The target is a TlpA family protein disulfide reductase from a Planctomycetales bacterium.

Target sequence: MPRVRLAHFLLLLVAIAVGCGRSEPPTVPLPLGSVLPPLSAQGWINGPPPEASDLRERAVVIVAWAYWCAPCLQEMPQLVNIQQELSELPVQFIALTAVEEDGLEETRLQLVRHQVTWPNGYGAASSLKQLGISAIPALMVFDRQGRLTWQGEYAQDLAEAIQAAMAE

Starting binder sequence: DDFDEWFAFARRVLIAEMRRAGLDPSFAPRLWLNVEYELRRNPDDLSEREVRRIVRRVVRRYARFLESLYGHRARAQ

The predicted pose of the binder on its target:
């Protein structure tokens, strides 16, 4: 059965609905060189991330995930491996999830299972939106001046991207 | 059934369920990562019913994710 109501509303809403307290997910990635925005979350697991002054001179790796995201969980061991291999270098991993308190136990469970030690912000939808994220998994690397130098979906090139960001 | 046939079927179901949920089909490749993972977890238990169940669960979770970031519910009506 055709969705006459949806199709009718969609045509009208597309013509009219611009910027009225809602937005479309971006179809274009956050531009390289974009500055790492202040990060906000409902709360943090493994402590809050360092303040902006303490992130100076560090590469920052943003990990966008959720406990219900199977490919995100599949990558978690490799992310932990990379963080451990680079643990002597000035690198900060920070994870963000839009999951709120109603999924907090599941979120904590996955972090414990994979031995994730870096800060994890939950209820972080506003920060994920500011980062231009419309799908997960997503990885972003910011250099020591806080500028986006790389983004991707998989950890395959992450170690190289982190090392390149540290050279800046 | 062959995994290729289940994958072809699941892709069709994914597109249909995304449209039903008001999601832009251009996100299908990203949701596919989740669907494919779930299909491979229990390869001997697949049926049309199980594939539809997997796809619907993934689509619902992704719809909630996008709603939390971009407010899709405020646009739907």
């Amino acid at each position: 059965m055709p969705r006459v109501r949806l199709a009718h509303f969609l045509l009208l809403l597309v013509a009219i609905a611009v910027g009225c307290g809602r937005s479309e997910p971006p179809t274009v990635p956050l531009p390289l060189g974009s500055v790492l925005p202040p990060l906000s979350a409902q709360g943090w697991i493994n402590g809050p991330p360092p303040e902006a002054s303490d992130l100076r001179e560090r590469a920052v790796v943003i990990v966008a995930w959720a406990y219900w995201c199977a490919p995100c969980l599949q990558e978690m061991p490799q992310l932990v491996n990379i963080q451990q291999e680079l643990s002597e270098l000035p690198v900060q991993f920070i994870a963000l999830t839009a999951v709120e308190e109603d999924g907090l136990e599941e979120t904590r469970l996955q972090l414990v299972r994979h031995q994730v030690t870096w800060p994890n912000g939950y209820g972080a939808a506003s920060s994920l939106k500011q980062l231009g994220i419309s799908a997960i998994p997503a990885l972003m690397v910011f250099d020591r001046q806080g500028r986006l130098t790389w983004q991707g979906e998989y950890a395959q090139d992450l170690a190289e991207a982190i090392q390149a960001a540290m050279a800046e | 059934d062959d995994f290729d046939e289940w994958f072809a079927f699941a892709r069709r179901v994914l597109i249909a369920e995304m449209r039903r949920a008001g999601l832009d089909p251009s996100f299908a490749p990203r949701l596919w990562l989740n669907v494919e993972y779930e299909l491979r977890r229990n390869p001997d238990d697949l049926s049309e019913r199980e594939v539809r169940r997997i796809v619907r669960r993934v689509v619902r979770r992704y719809a909630r994710f996008l709603e939390s970031l971009y407010g899709h519910r405020a646009r739907a009506q």

None of these binders was made or tested, so all structures and binding effects are predictions.

## Variant 1: N34→T

Binding to the target under N34→T, in the binder's second helix, was predicted to be preserved. Asparagine had hydrogen-bonded to the backbone of target A70 and rested against P71. Threonine, also small and polar, kept the bond and leaned on A70 instead. The starting binder remained the best design so far.

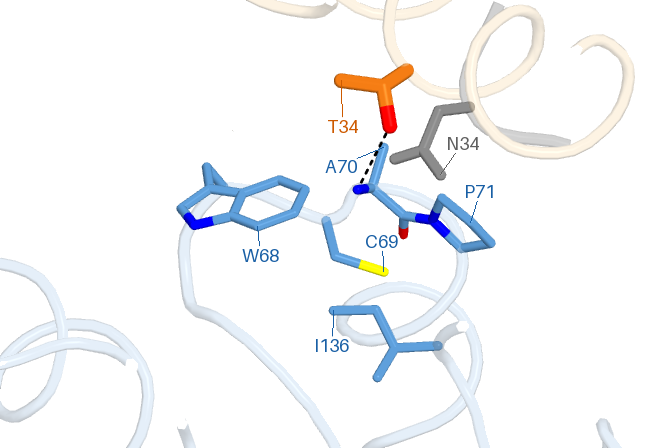
N34→T near target A70 and P71, with the old side chain gray, the new one orange and target residues blue. Only one of the repeated predictions is pictured each time, with dashes for its possible hydrogen bonds; only those that persist from model to model count as bonds in the text.

## Variant 2: F65→H

For the F65→H variant, in the third helix, the predicted affinity declined. Phenylalanine had lain against target W68, A98 and I136. In a shifted pose, histidine lost A98 and hydrogen-bonded to the backbone of S134. That bond apparently did not make up for placing a smaller, polar ring on a hydrophobic patch, and the edit was dropped.

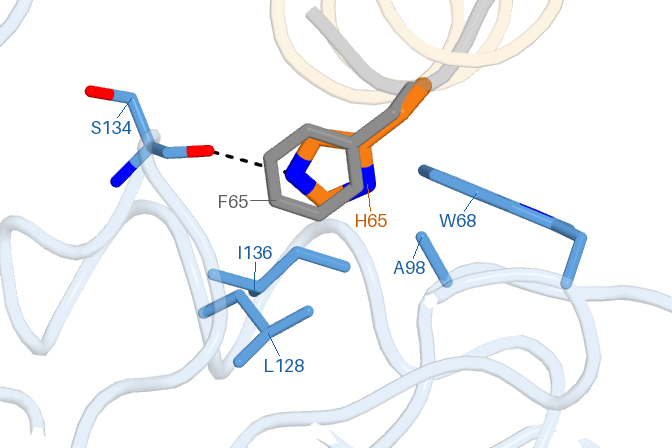
F65→H near target W68, A98, S134 and I136.

## Variant 3: Y70→F

Y70→F, in the third helix, likely left complex formation about the same in the model. Tyrosine had touched target E24, P25, P26 and K129, with hydrogen bonds to the backbones of S23 and I133. Phenylalanine, lacking the hydroxyl, settled against T27, K129 and S134 as the binder moved. The exchange seemed roughly even and was not adopted.

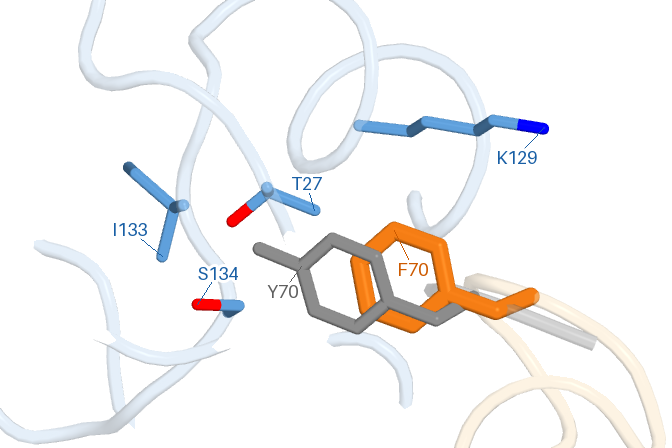
Y70→F near target T27, K129, I133 and S134.

## Variant 4: N34→Y and L66→Q

Binding under N34→Y and L66→Q together was predicted to be severely impaired, and the binder could not be placed reliably. Tyrosine may have been too bulky beside target A70 and P71. In the third helix, glutamine put a polar group where leucine had met target P25 and S134. Either edit could have been responsible, and neither was kept.

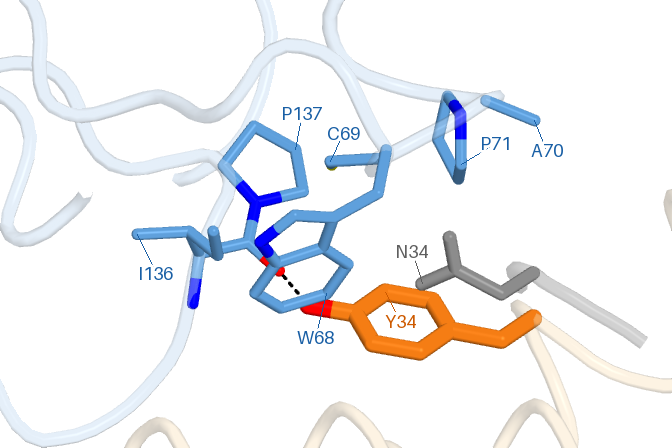
N34→Y near target W68, A70 and P71.

## Variant 5: L69→Y

For the L69→Y variant, in the third helix, the computed affinity fell sharply. Leucine had fitted against A125 and L128 on a target helix, whereas tyrosine gave no dependable complex. Its size or its hydroxyl may have been hard to accommodate there, and leucine stayed.

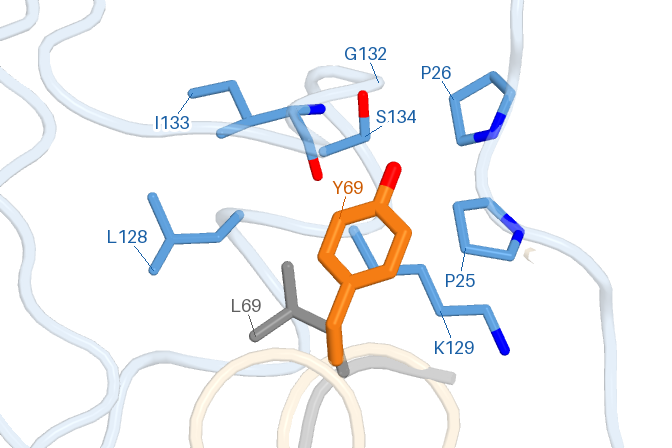
L69→Y near target L128, K129, I133 and S134.

## Variant 6: R19→L and R61→H

R19→L with R61→H was predicted to leave complex formation essentially unaffected. Position 19, in the first helix, had no lasting target contact with either side chain. In the third helix, histidine lay against target W68 as arginine had, and both can stack on an indole ring. The pose shifted, and the pair was not carried forward.

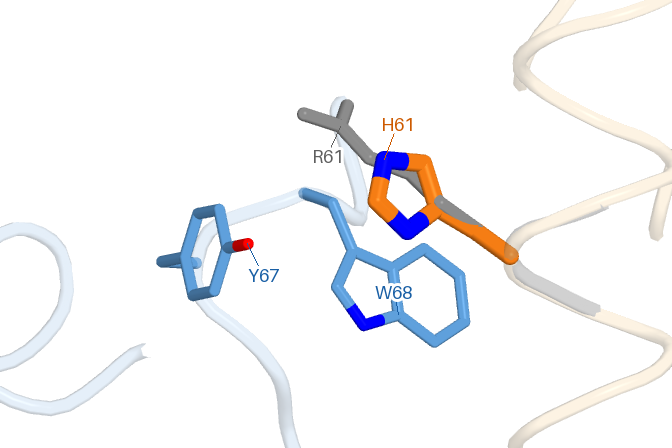
R61→H near target Y67 and W68.

## Variant 7: L69→F

Binding under L69→F was predicted to be greatly impaired, with no trustworthy arrangement of the complex. Phenylalanine is hydrophobic and has no hydroxyl, yet it fared as poorly as tyrosine. This suggested that a bulky, rigid ring did not suit the site beside target A125 and L128, so leucine was retained.

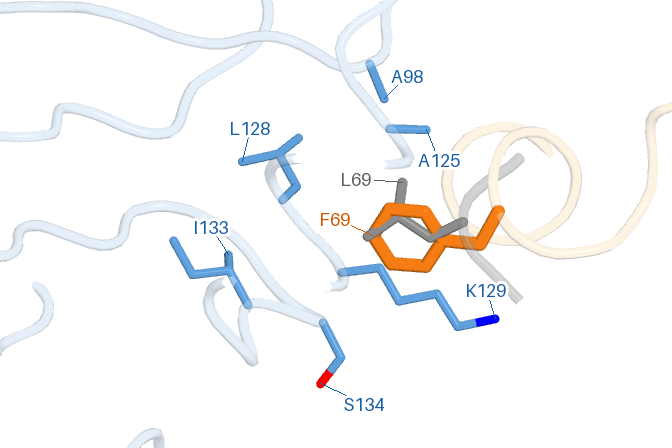
L69→F near target A125, L128 and K129.

## Variant 8: L66→E and R75→F

For the variant with L66→E and R75→F, the predicted affinity declined steeply and the binder's position became uncertain. Glutamate brought a charge to the spot where leucine had met target P25 and S134. R75, in the binder's tail, had only grazed target R22. The edit at 66 was therefore the likelier cause, though it was not tried alone. Both were dropped.

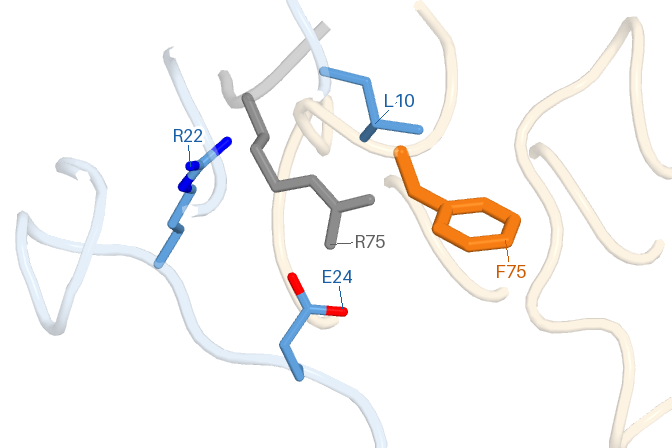
R75→F near target L10, R22 and E24.

## Variant 9: Y37→F and F65→H

Y37→F with F65→H strongly disfavored complex formation in the model, which found no reliable binding mode. Y37, in the second helix, had lain against target A70 and Q74, and the edit removed only its hydroxyl. F65→H had already been unfavorable alone, but the pair did worse still and was discarded.

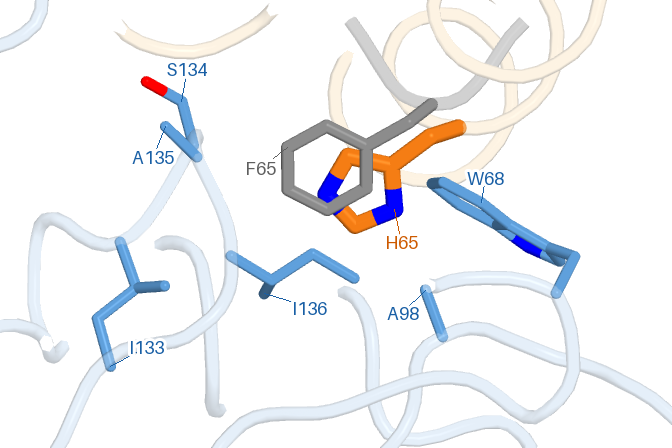
F65→H near target W68, A98 and I136.

## Variant 10: N34→V

Binding under N34→V was predicted to be heavily impaired, leaving the pose unresolved. Valine has nearly the shape of the tolerated threonine, but its side chain cannot hydrogen-bond to the backbone of target A70. The comparison suggested that this position needed a polar group, and asparagine stayed.

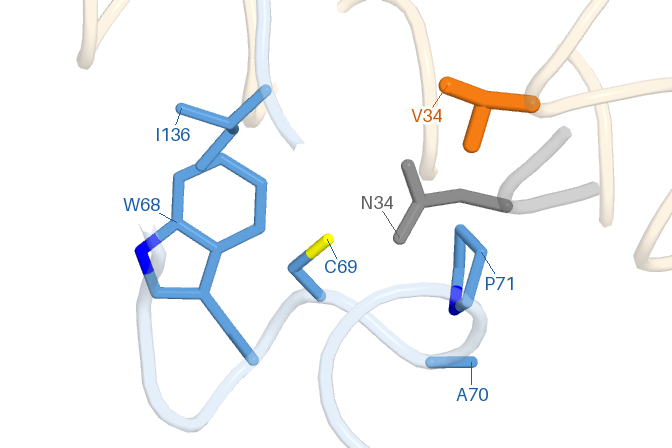
N34→V near target C69, A70 and P71.

## Variant 11: F65→L

For the F65→L variant, the modelled affinity dropped markedly and no convincing complex emerged. Leucine kept the hydrophobic character but did worse than histidine. A flat ring therefore seemed to matter against target W68, A98 and I136, and phenylalanine was kept.

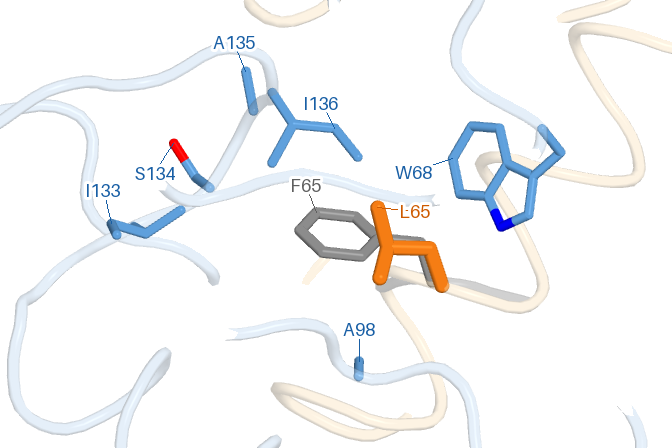
F65→L near target W68, A98 and I136.

## Variant 12: R20→K

R20→K, in the first helix, was predicted to have little effect on complex formation. The charge was conserved, and neither side chain engaged the target consistently. Binder R30 lost its hydrogen bond to target P137, and binder L33 lost touch with P71, without evident cost. The edit was not adopted.

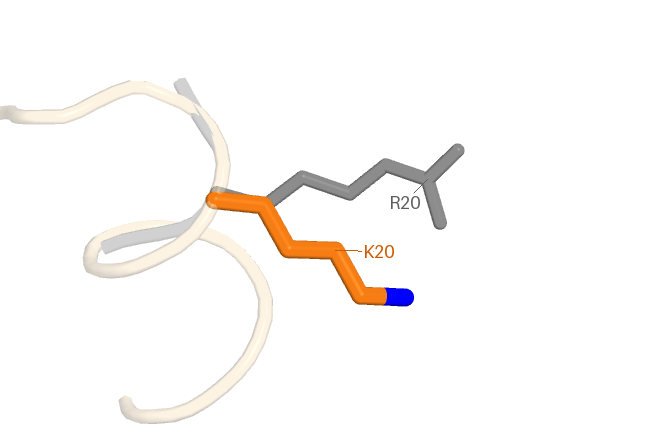
R20→K, with no target residue close enough to draw.

## Variant 13: Y37→F

Binding under Y37→F alone was predicted to be preserved. The ring stayed against target Q74 and traded A70 for P71 as the pose shifted, so the hydroxyl appeared dispensable. Binder N34 lost its bond to target A70, suggesting that this bond was not essential in every pose. The starting binder was still the best design so far.

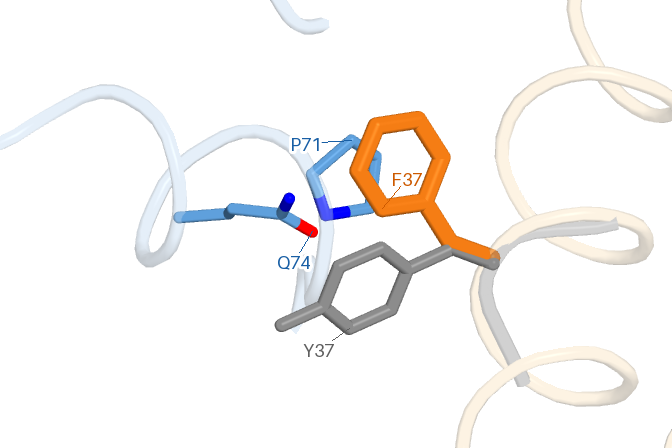
Y37→F near target P71 and Q74.

## Variant 14: F27→Y and R61→H

For the variant with F27→Y and R61→H, the predicted affinity improved. In the second helix, F27 had touched target S134, while tyrosine reached P26 and A135 in a shifted pose. H61 kept the contact with target W68, which binder Y62 now also touched, and binder R30 gained a hydrogen bond to the backbone of target I136.

The earlier pair containing R61→H had been neutral, which hinted at a role for tyrosine, but neither edit was isolated. Both were carried forward as the best design so far.

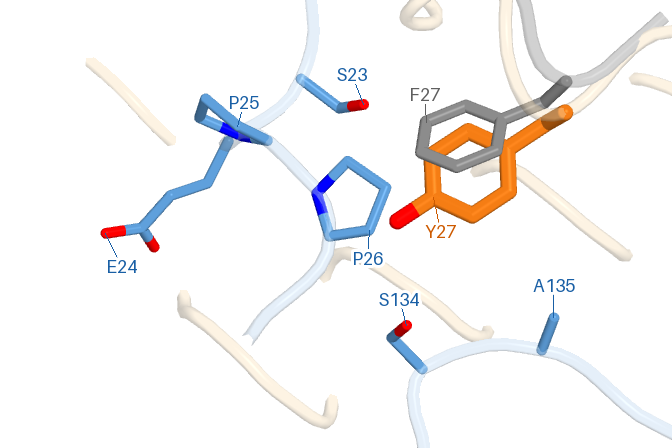
F27→Y near target P26, S134 and A135.

## Variant 15: L14→K and Y37→R

L14→K with Y37→R was predicted to disfavor complex formation severely, and the binder had no dependable placement. Arginine replaced the ring beside target A70 and Q74 with a flexible, charged chain. L14, in the first helix, had no regular target contact, but lysine there might have disturbed the binder's fold. The effects could not be separated, and both edits were dropped.

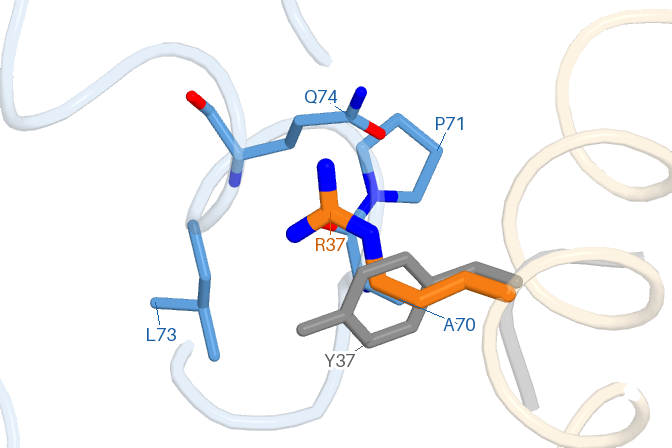
Y37→R near target A70, P71 and Q74.

## Variant 16: A28→L and R64→K

Binding under A28→L and R64→K was predicted to be about the same. In the second helix, leucine lost the contact that alanine had made with target L13. In the third, lysine kept arginine's salt bridge to target D102, so either positive side chain seemed to serve. Neither edit was carried forward.

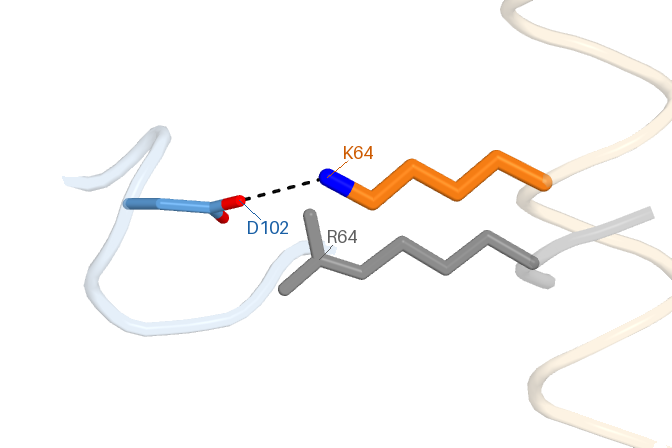
R64→K near target D102.

## Variant 17: Y70→F

For the Y70→F variant, now made alongside Y27 and H61, the predicted affinity improved. In this background, tyrosine already lay against target T27, K129 and S134, without its original hydrogen bonds. Phenylalanine kept those contacts and added E24. Shedding a hydroxyl that no longer bonded to the target may explain why a previously neutral edit now helped. This became the best design so far.

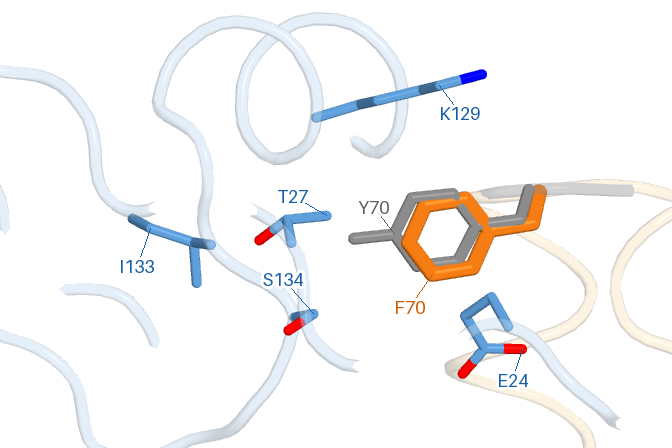
Y70→F near target E24, T27, K129 and S134.

## Variant 18: W32→F

W32→F, in the second helix, likely disfavored complex formation in the model. Neither ring made sustained contact with the target, so direct contacts did not explain the result. The pose shifted, and binder R30, N34 and Y37 lost their packing against target A135, P71 and Q74, respectively. Tryptophan may have supported the helix from within the binder, and it was retained.

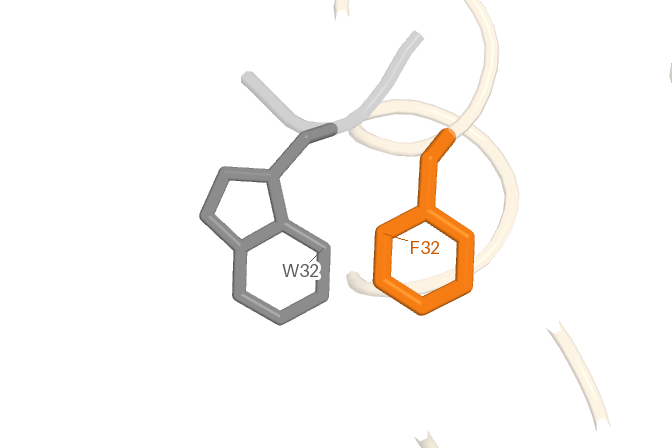
W32→F, with no target residue close enough to draw.

## What the predictions favor

The best design overall was variant 17, carrying F27→Y, R61→H and Y70→F. Its predicted binding was far better than that of the starting binder, and its interface was modelled with confidence.

Final binder sequence: DDFDEWFAFARRVLIAEMRRAGLDPSYAPRLWLNVEYELRRNPDDLSEREVRRIVRRVVRHYARFLESLFGHRARAQ

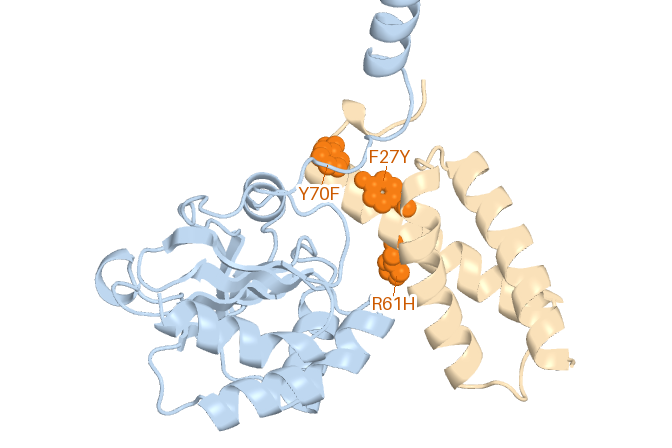
The final complex, with the target pale blue, the binder pale orange and the side chains that differ from the start as orange spheres.

On the binder's second helix, the predictions favored a small hydrogen-bonding residue at 34, facing target A70, and tolerated either tyrosine or phenylalanine at 37, near P71 and Q74. Binder R30, never edited, formed a salt bridge with target E153 and hydrogen bonds to the backbone of I136 and P137. Y27, which ended beside target E24, was favored together with H61, against W68.

On the third helix, they favored phenylalanine at 65 for the patch around target W68, A98 and I136, and leucine at 69 beside A125 and L128. Phenylalanine at 70 suited target T27, K129 and S134 once Y27 and H61 were present. Arginine or lysine at 64 paired with target D102.

The predictions argued against valine at binder position 34, histidine or leucine at 65, aromatic rings at 69, and shrinking W32 to phenylalanine. Tyrosine at 34, arginine at 37 and polar or charged residues at 66 also looked risky, although each was seen only alongside another edit.